# Editing a nanobody against an AraC family regulator

The target was a bacterial transcriptional regulator of the AraC family, modelled with this sequence: MPRLAERVGLSARHFARLFVSETGVTPAVWVETSRVEAARGLLETSAHAPKQVATRCGFADVNVLRRAFSRHVGITPSEYRKRFRGEA

The starting nanobody was: EVQLQESGGGLVQAGGSLRLSCAASGSDFIVINAGWYRQAPGKQREVVAVIGYGGTAKYVDSVKGRFTISRDNAKNTVYLQMNSLKPEDTAVYYCNVEIGGDGVSSEWGKGTLVTVSS

Here is the predicted structure of the unmutated complex.
């Protein structure tokens, strides 16, 4: 997010205001949502270890991934992968 | 390093259509989120549309109903279908992506010019 604002020559605060005005969500919320969705995709399609999922999706560590994922999806990454495999 | 290549710009009459493509190339990465931005001469670069990993899209009001953003995760490519083009859509269009690999980075394309004549 900060790099995006820098590239367009706007302050982070100015960019966030325009982004919310035009899209209805903050850049921070958009980024977190997108990263959780990417984590869901990796959990469904790969056997990546939890640390690899966190790193590739931009989470600082497995605990940060787990909290964000649970907040968004309603269950833990481990439980999600277990349920996905059980349905396949 | 991941490289972005935009294509699909050009000159088109008002009311016409163009399809922009943004292909990400490199090794061992995913595209987390992406967006299209545009900058007309003398103006600030503005968001046009954004898309998440799962395909959720958001649009600025001025393009809703006319533009559609989409992505093909197997090809690491993001598209912008632009219909019912107007002269005010004239700008350089830039692709921006958040790349996940050995960490996360943000990459911008070099831009592709769209000119809509009246």

Residues are numbered sequentially along each chain, without an antibody numbering scheme. The structures and outcomes described here were all computed, and no binding was measured.

The site was mostly helical. In the nanobody's CDR1 loop, I30 lay against target L42, and I32 nestled among target S34, R35, A38 and C57. In CDR2, V50 covered target F19 and W30, while Y53 rested on target E37 and A38. Nanobody N96, in CDR3, met target L4, and framework residues reached target R7, V8 and E22. Salt bridges joined nanobody D28 to target R56 and nanobody E98 to target R35.

All edits were made in the nanobody. Each mutant was built on the running best, initially the starting design, and compared with it.

Mutant 1. Y53T/G103K scored below the running best. T53 kept the tyrosine's contacts with target E37 and A38 and added a hydrogen bond to the backbone of target S34. Position 103 still only grazed target T55. Nanobody N33 also gained hydrogen bonds, so extra polar contacts did not guarantee improvement, perhaps because an aromatic surface was lost.

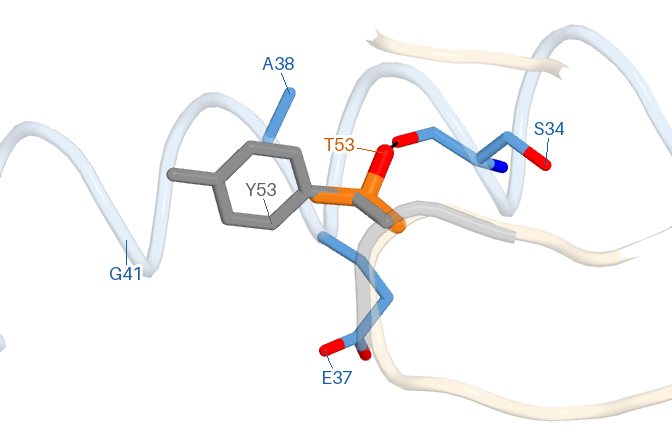
Y53T beside target S34, E37 and A38, with the old side chain gray, the new one orange and target residues blue. Here and below, any dashes link polar atoms that lie close in one sampled model; only those that persist from model to model count as bonds in the text.

Mutant 2. N33M/Y53V was a poorer predicted binder. N33 had touched target S34, and Y53 had covered target E37 and A38. The mutant could not be placed reliably, leaving its new contacts, and each edit's share of the loss, unknown.

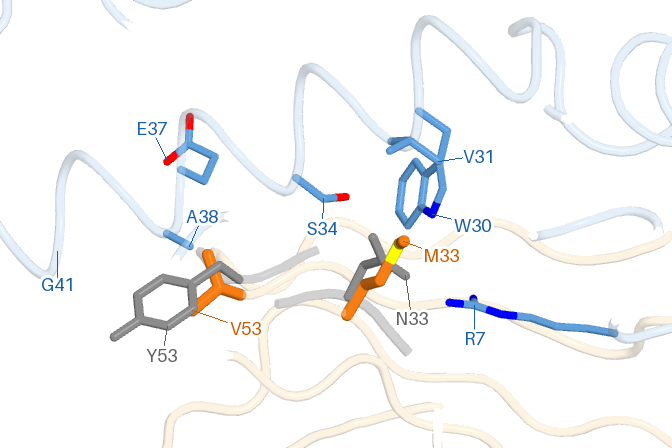
N33M and Y53V with target W30, S34, E37 and A38.

Mutant 3. G52P/G54A was computed to be strongly unfavorable. The glycines had skimmed target W30, S34 and E37, and no dependable complex emerged without them. Glycine allows tight approaches and unusual backbone angles, which this loop may have needed.

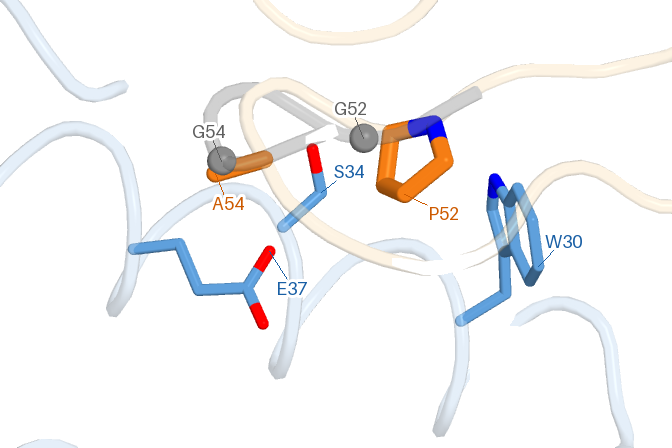
G52P and G54A near target W30, S34 and E37.

Mutant 4. D28N/G100T/G101R scored far below the running best, and its placement was uncertain. D28N removed the charge that had paired with target R56, while G101R put a positive charge where glycine had brushed that same arginine. Either could have weakened the electrostatic match.

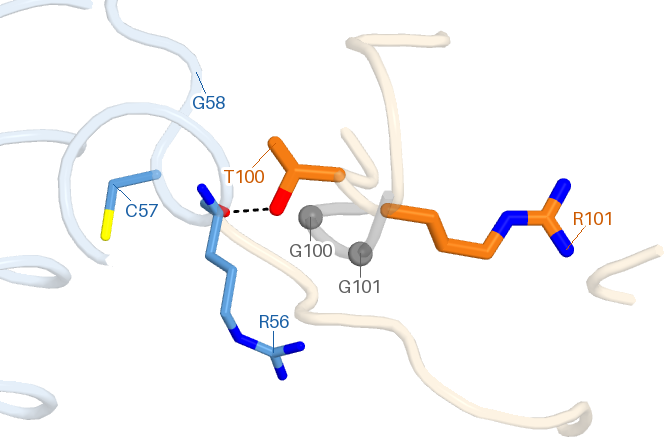
G100T and G101R with target R56, C57 and G58.

Mutant 5. I51S/Y53R/G100W was predicted to be very damaging. Of the original residues, only Y53 had made substantial contact, with target E37 and A38. Losing its ring or crowding target R56 with tryptophan might have hurt, but there was no trustworthy structure to check.

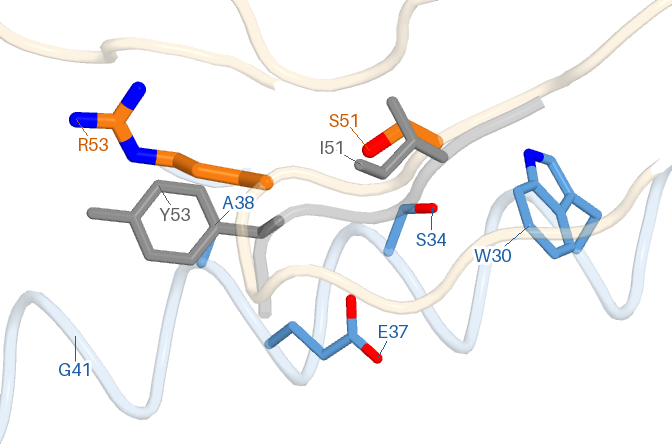
I51S and Y53R with target W30, E37 and A38.

Mutant 6. N33W/N96F/I99T was computed to be favorable and became the running best. Where N33 had reached only target S34, W33 spread across target W30, V31 and S34. F96 met target L4, as the asparagine had, and position 99 still made no lasting contact. Aromatic rings plausibly suited this nonpolar patch better than small amides, although no edit was tested alone. Nanobody R45 also moved away from the like charge of target R7, and V50 lost contact with target F19.

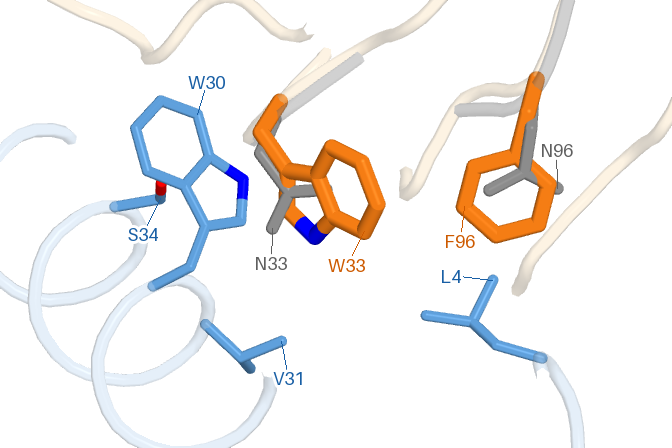
N33W and N96F with target L4, W30, V31 and S34.

Mutant 7. I51L/E98L/G103L was a much poorer predicted binder, with no convincing placement. Positions 51 and 103 had been peripheral, whereas E98 had formed a salt bridge with target R35. Leucine cannot make that bond, which may account for part of the loss.

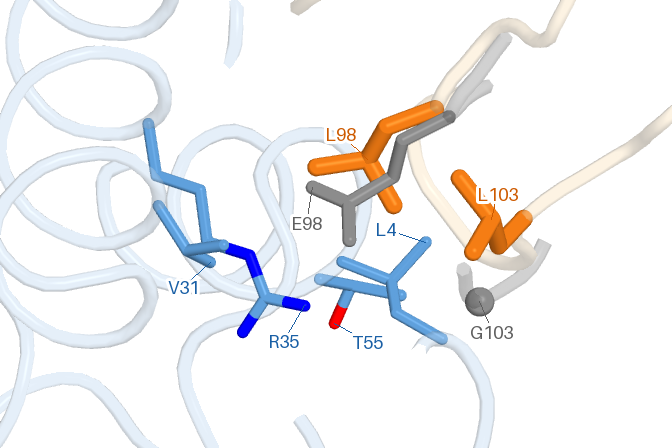
E98L and G103L laid onto the earlier design's pose, with target L4, V31, R35 and T55.

Mutant 8. E98W/G101R/V104H was predicted to be severely damaging. W98 exchanged the salt bridge to target R35 for contact with target A12, H104 lost the valine's contact with target G58, and R101 only skirted target R56. New packing elsewhere, including nanobody Y37 on target F15, apparently did not compensate.

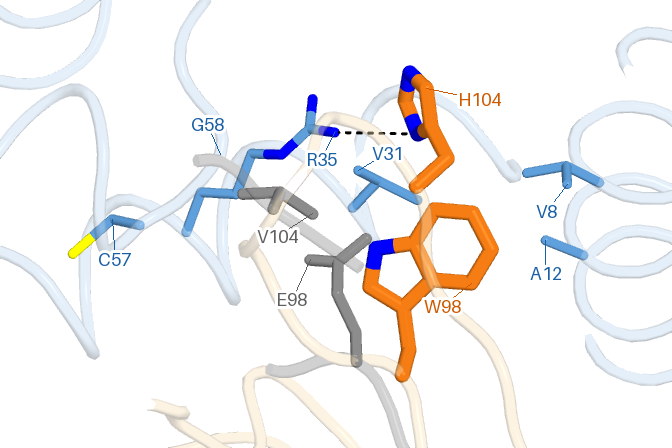
E98W and V104H with target A12, R35 and G58.

Mutant 9. I30E/G54H scored far below the running best and yielded no reliable complex. I30 had leaned on target L42, and G54 had been linked to target E37 by a backbone hydrogen bond. A charge beside leucine and bulk in place of glycine were both plausible liabilities.

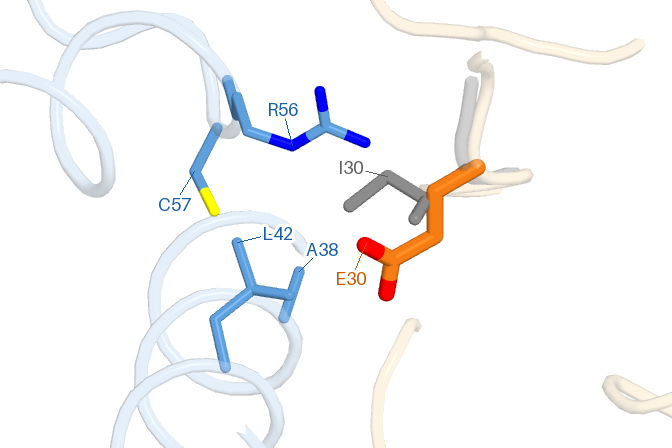
I30E laid onto the earlier design's pose, with target A38, L42, R56 and C57.

Mutant 10. Y53H/V104D was predicted to be advantageous, and both edits were carried forward. H53 preserved the tyrosine's packing against target E37 and A38 and its backbone hydrogen bond with E37. D104 gave up the contact with target G58. Nanobody I30 gained target R56, while I32 lost target A38. These contacts did not clearly explain the gain.

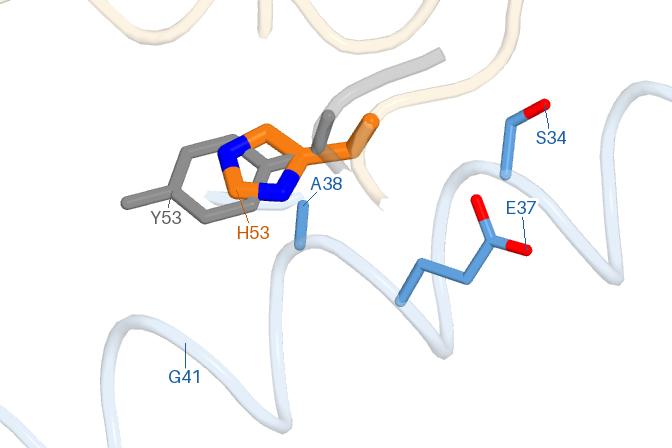
Y53H with target S34, E37, A38 and G41.

Mutant 11. G52R/F96D/G100E was computed to be highly unfavorable. In the running best, F96 now lay against target R13 and A16, and both glycines lightly touched the target. The mutant's position was unresolved, but charged side chains may have fitted poorly where a ring and two glycines had been.

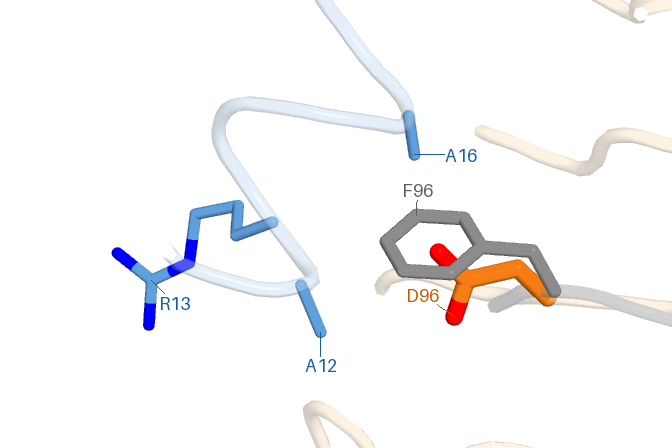
F96D laid onto the earlier design's pose, with target A12, R13 and A16.

Mutant 12. D28E/G52Y gave a far poorer predicted binder that could not be positioned with confidence. D28E kept the charge that had paired with target R56, whereas G52Y added a large ring close to target W30, S34 and E37. Crowding at position 52 would fit the proline and arginine mutants too, though each carried other edits.

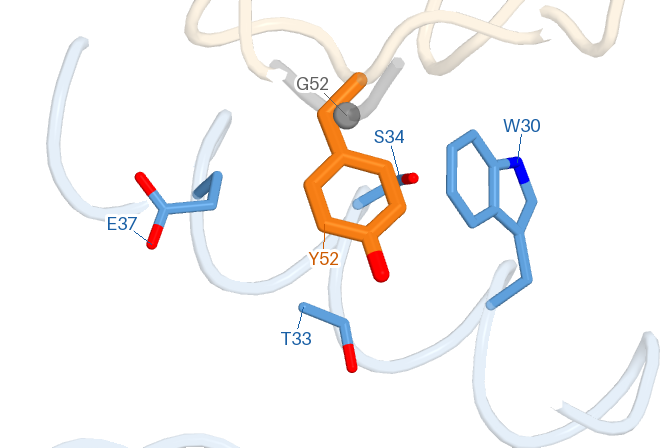
G52Y with target W30, T33, S34 and E37.

Mutant 13. For I32N/T56F, the predicted damage was large, and no credible arrangement emerged. I32 had sat among target S34, R35 and C57, while nanobody T56 had made only glancing contacts. Putting a polar amide into the isoleucine's niche was one likely cost.

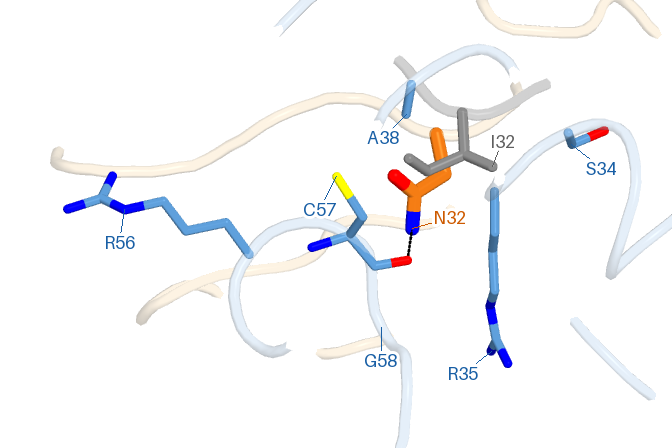
I32N with target S34, R35, A38 and C57.

Mutant 14. D28E/I30D/F96I scored far below the running best. E28 and D30 both formed salt bridges with target R56, but position 30 lost target L42. The nanobody shifted, and I96 met target L4 instead of R13 and A16. An added charge pair seemingly could not replace the nonpolar surface removed.

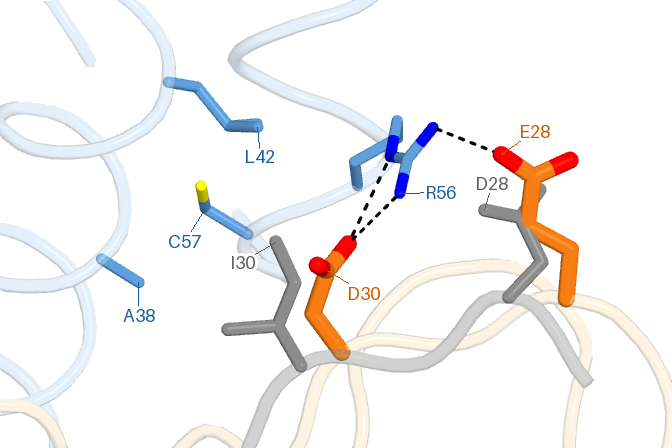
D28E and I30D with target A38, L42, R56 and C57.

Mutant 15. Y59L/E98R was computed to be strongly unfavorable. E98 had paired with target R17 and R35, so reversing its charge probably introduced repulsion. The nanobody moved, leaving R98 against target H72 and the like-charged R71. Position 59 now brushed target F84 instead of T23.

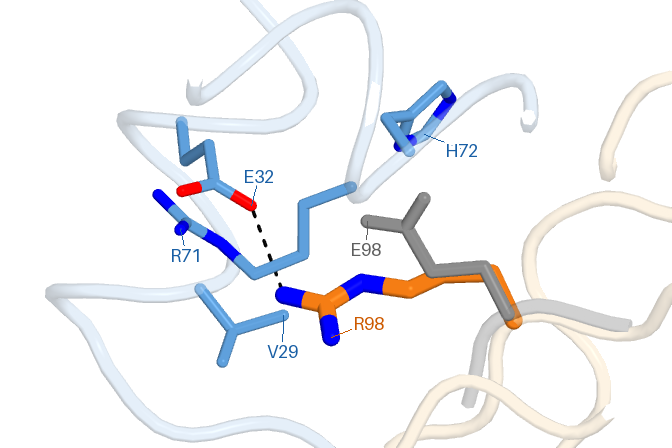
E98R with the old binder laid onto the new pose, beside target V29, E32, R71 and H72.

Mutant 16. I51P/F96K was a much poorer predicted binder, and its contacts could not be established. I51 had hardly engaged target W30, but proline could have distorted the backbone. Lysine replaced the ring that had lain on target R13 and A16, possibly bringing like charges together.

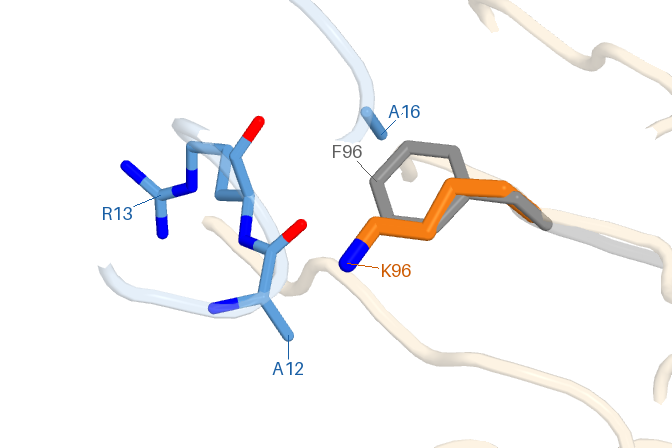
F96K laid onto the earlier design's pose, with target A12, R13 and A16.

Mutant 17. V50I/Y59A/S106T scored above the running best and replaced it. The larger I50 reached target F19 as well as W30, plausibly filling that aromatic patch better. A59 stayed peripheral, and T106 made a backbone hydrogen bond with target R3, where serine had touched target R13. The nanobody also shifted, bringing its W33 to target M1 and its Y37 into a hydrogen bond with target R7, so no single edit could take the credit.

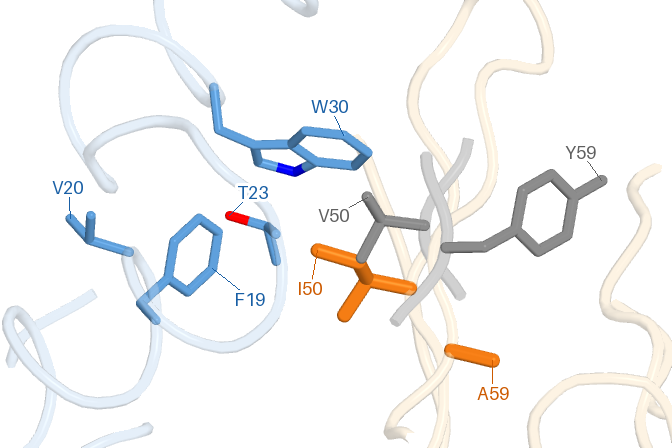
V50I and Y59A with target F19, V20, T23 and W30.

The best design overall was mutant 17, which carried N33W/V50I/Y53H/Y59A/N96F/I99T/V104D/S106T. It was a far better predicted binder than the start, with a confidently modelled interface.

Its sequence was: EVQLQESGGGLVQAGGSLRLSCAASGSDFIVIWAGWYRQAPGKQREVVAIIGHGGTAKAVDSVKGRFTISRDNAKNTVYLQMNSLKPEDTAVYYCFVETGGDGDSTEWGKGTLVTVSS

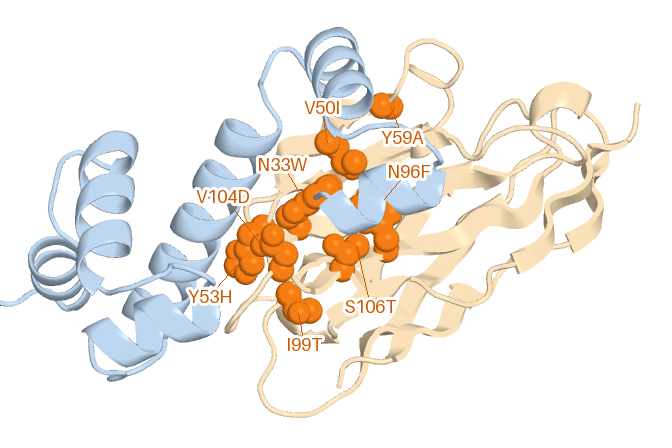
The whole final complex, with the target pale blue, the nanobody pale orange and side chains that differ from the start as orange spheres.

The predictions favored nonpolar coverage of this target's helices. That meant isoleucines at nanobody positions 30 and 32 against target L42 and C57, and another at 50 against target F19 and W30. Rings appeared to suit position 33 near target W30, position 53 over target E37 and A38, and position 96 beside target L4. Framework Y37, R45 and W108 gathered around target R7, while backbone hydrogen bonds tied CDR2 to target E37 and CDR3 to target R3 and T55. Because edits came in groups, each single-position preference remains an inference.

The predictions disfavored mutants that placed polar residues at nanobody positions 30 or 32, put a charge at 96, or replaced the glycines at 52, 54, 100, 101 or 103. They also favored keeping nanobody D28 and E98: although their salt bridges were absent from the final interface, every mutant that altered either scored far below its running best.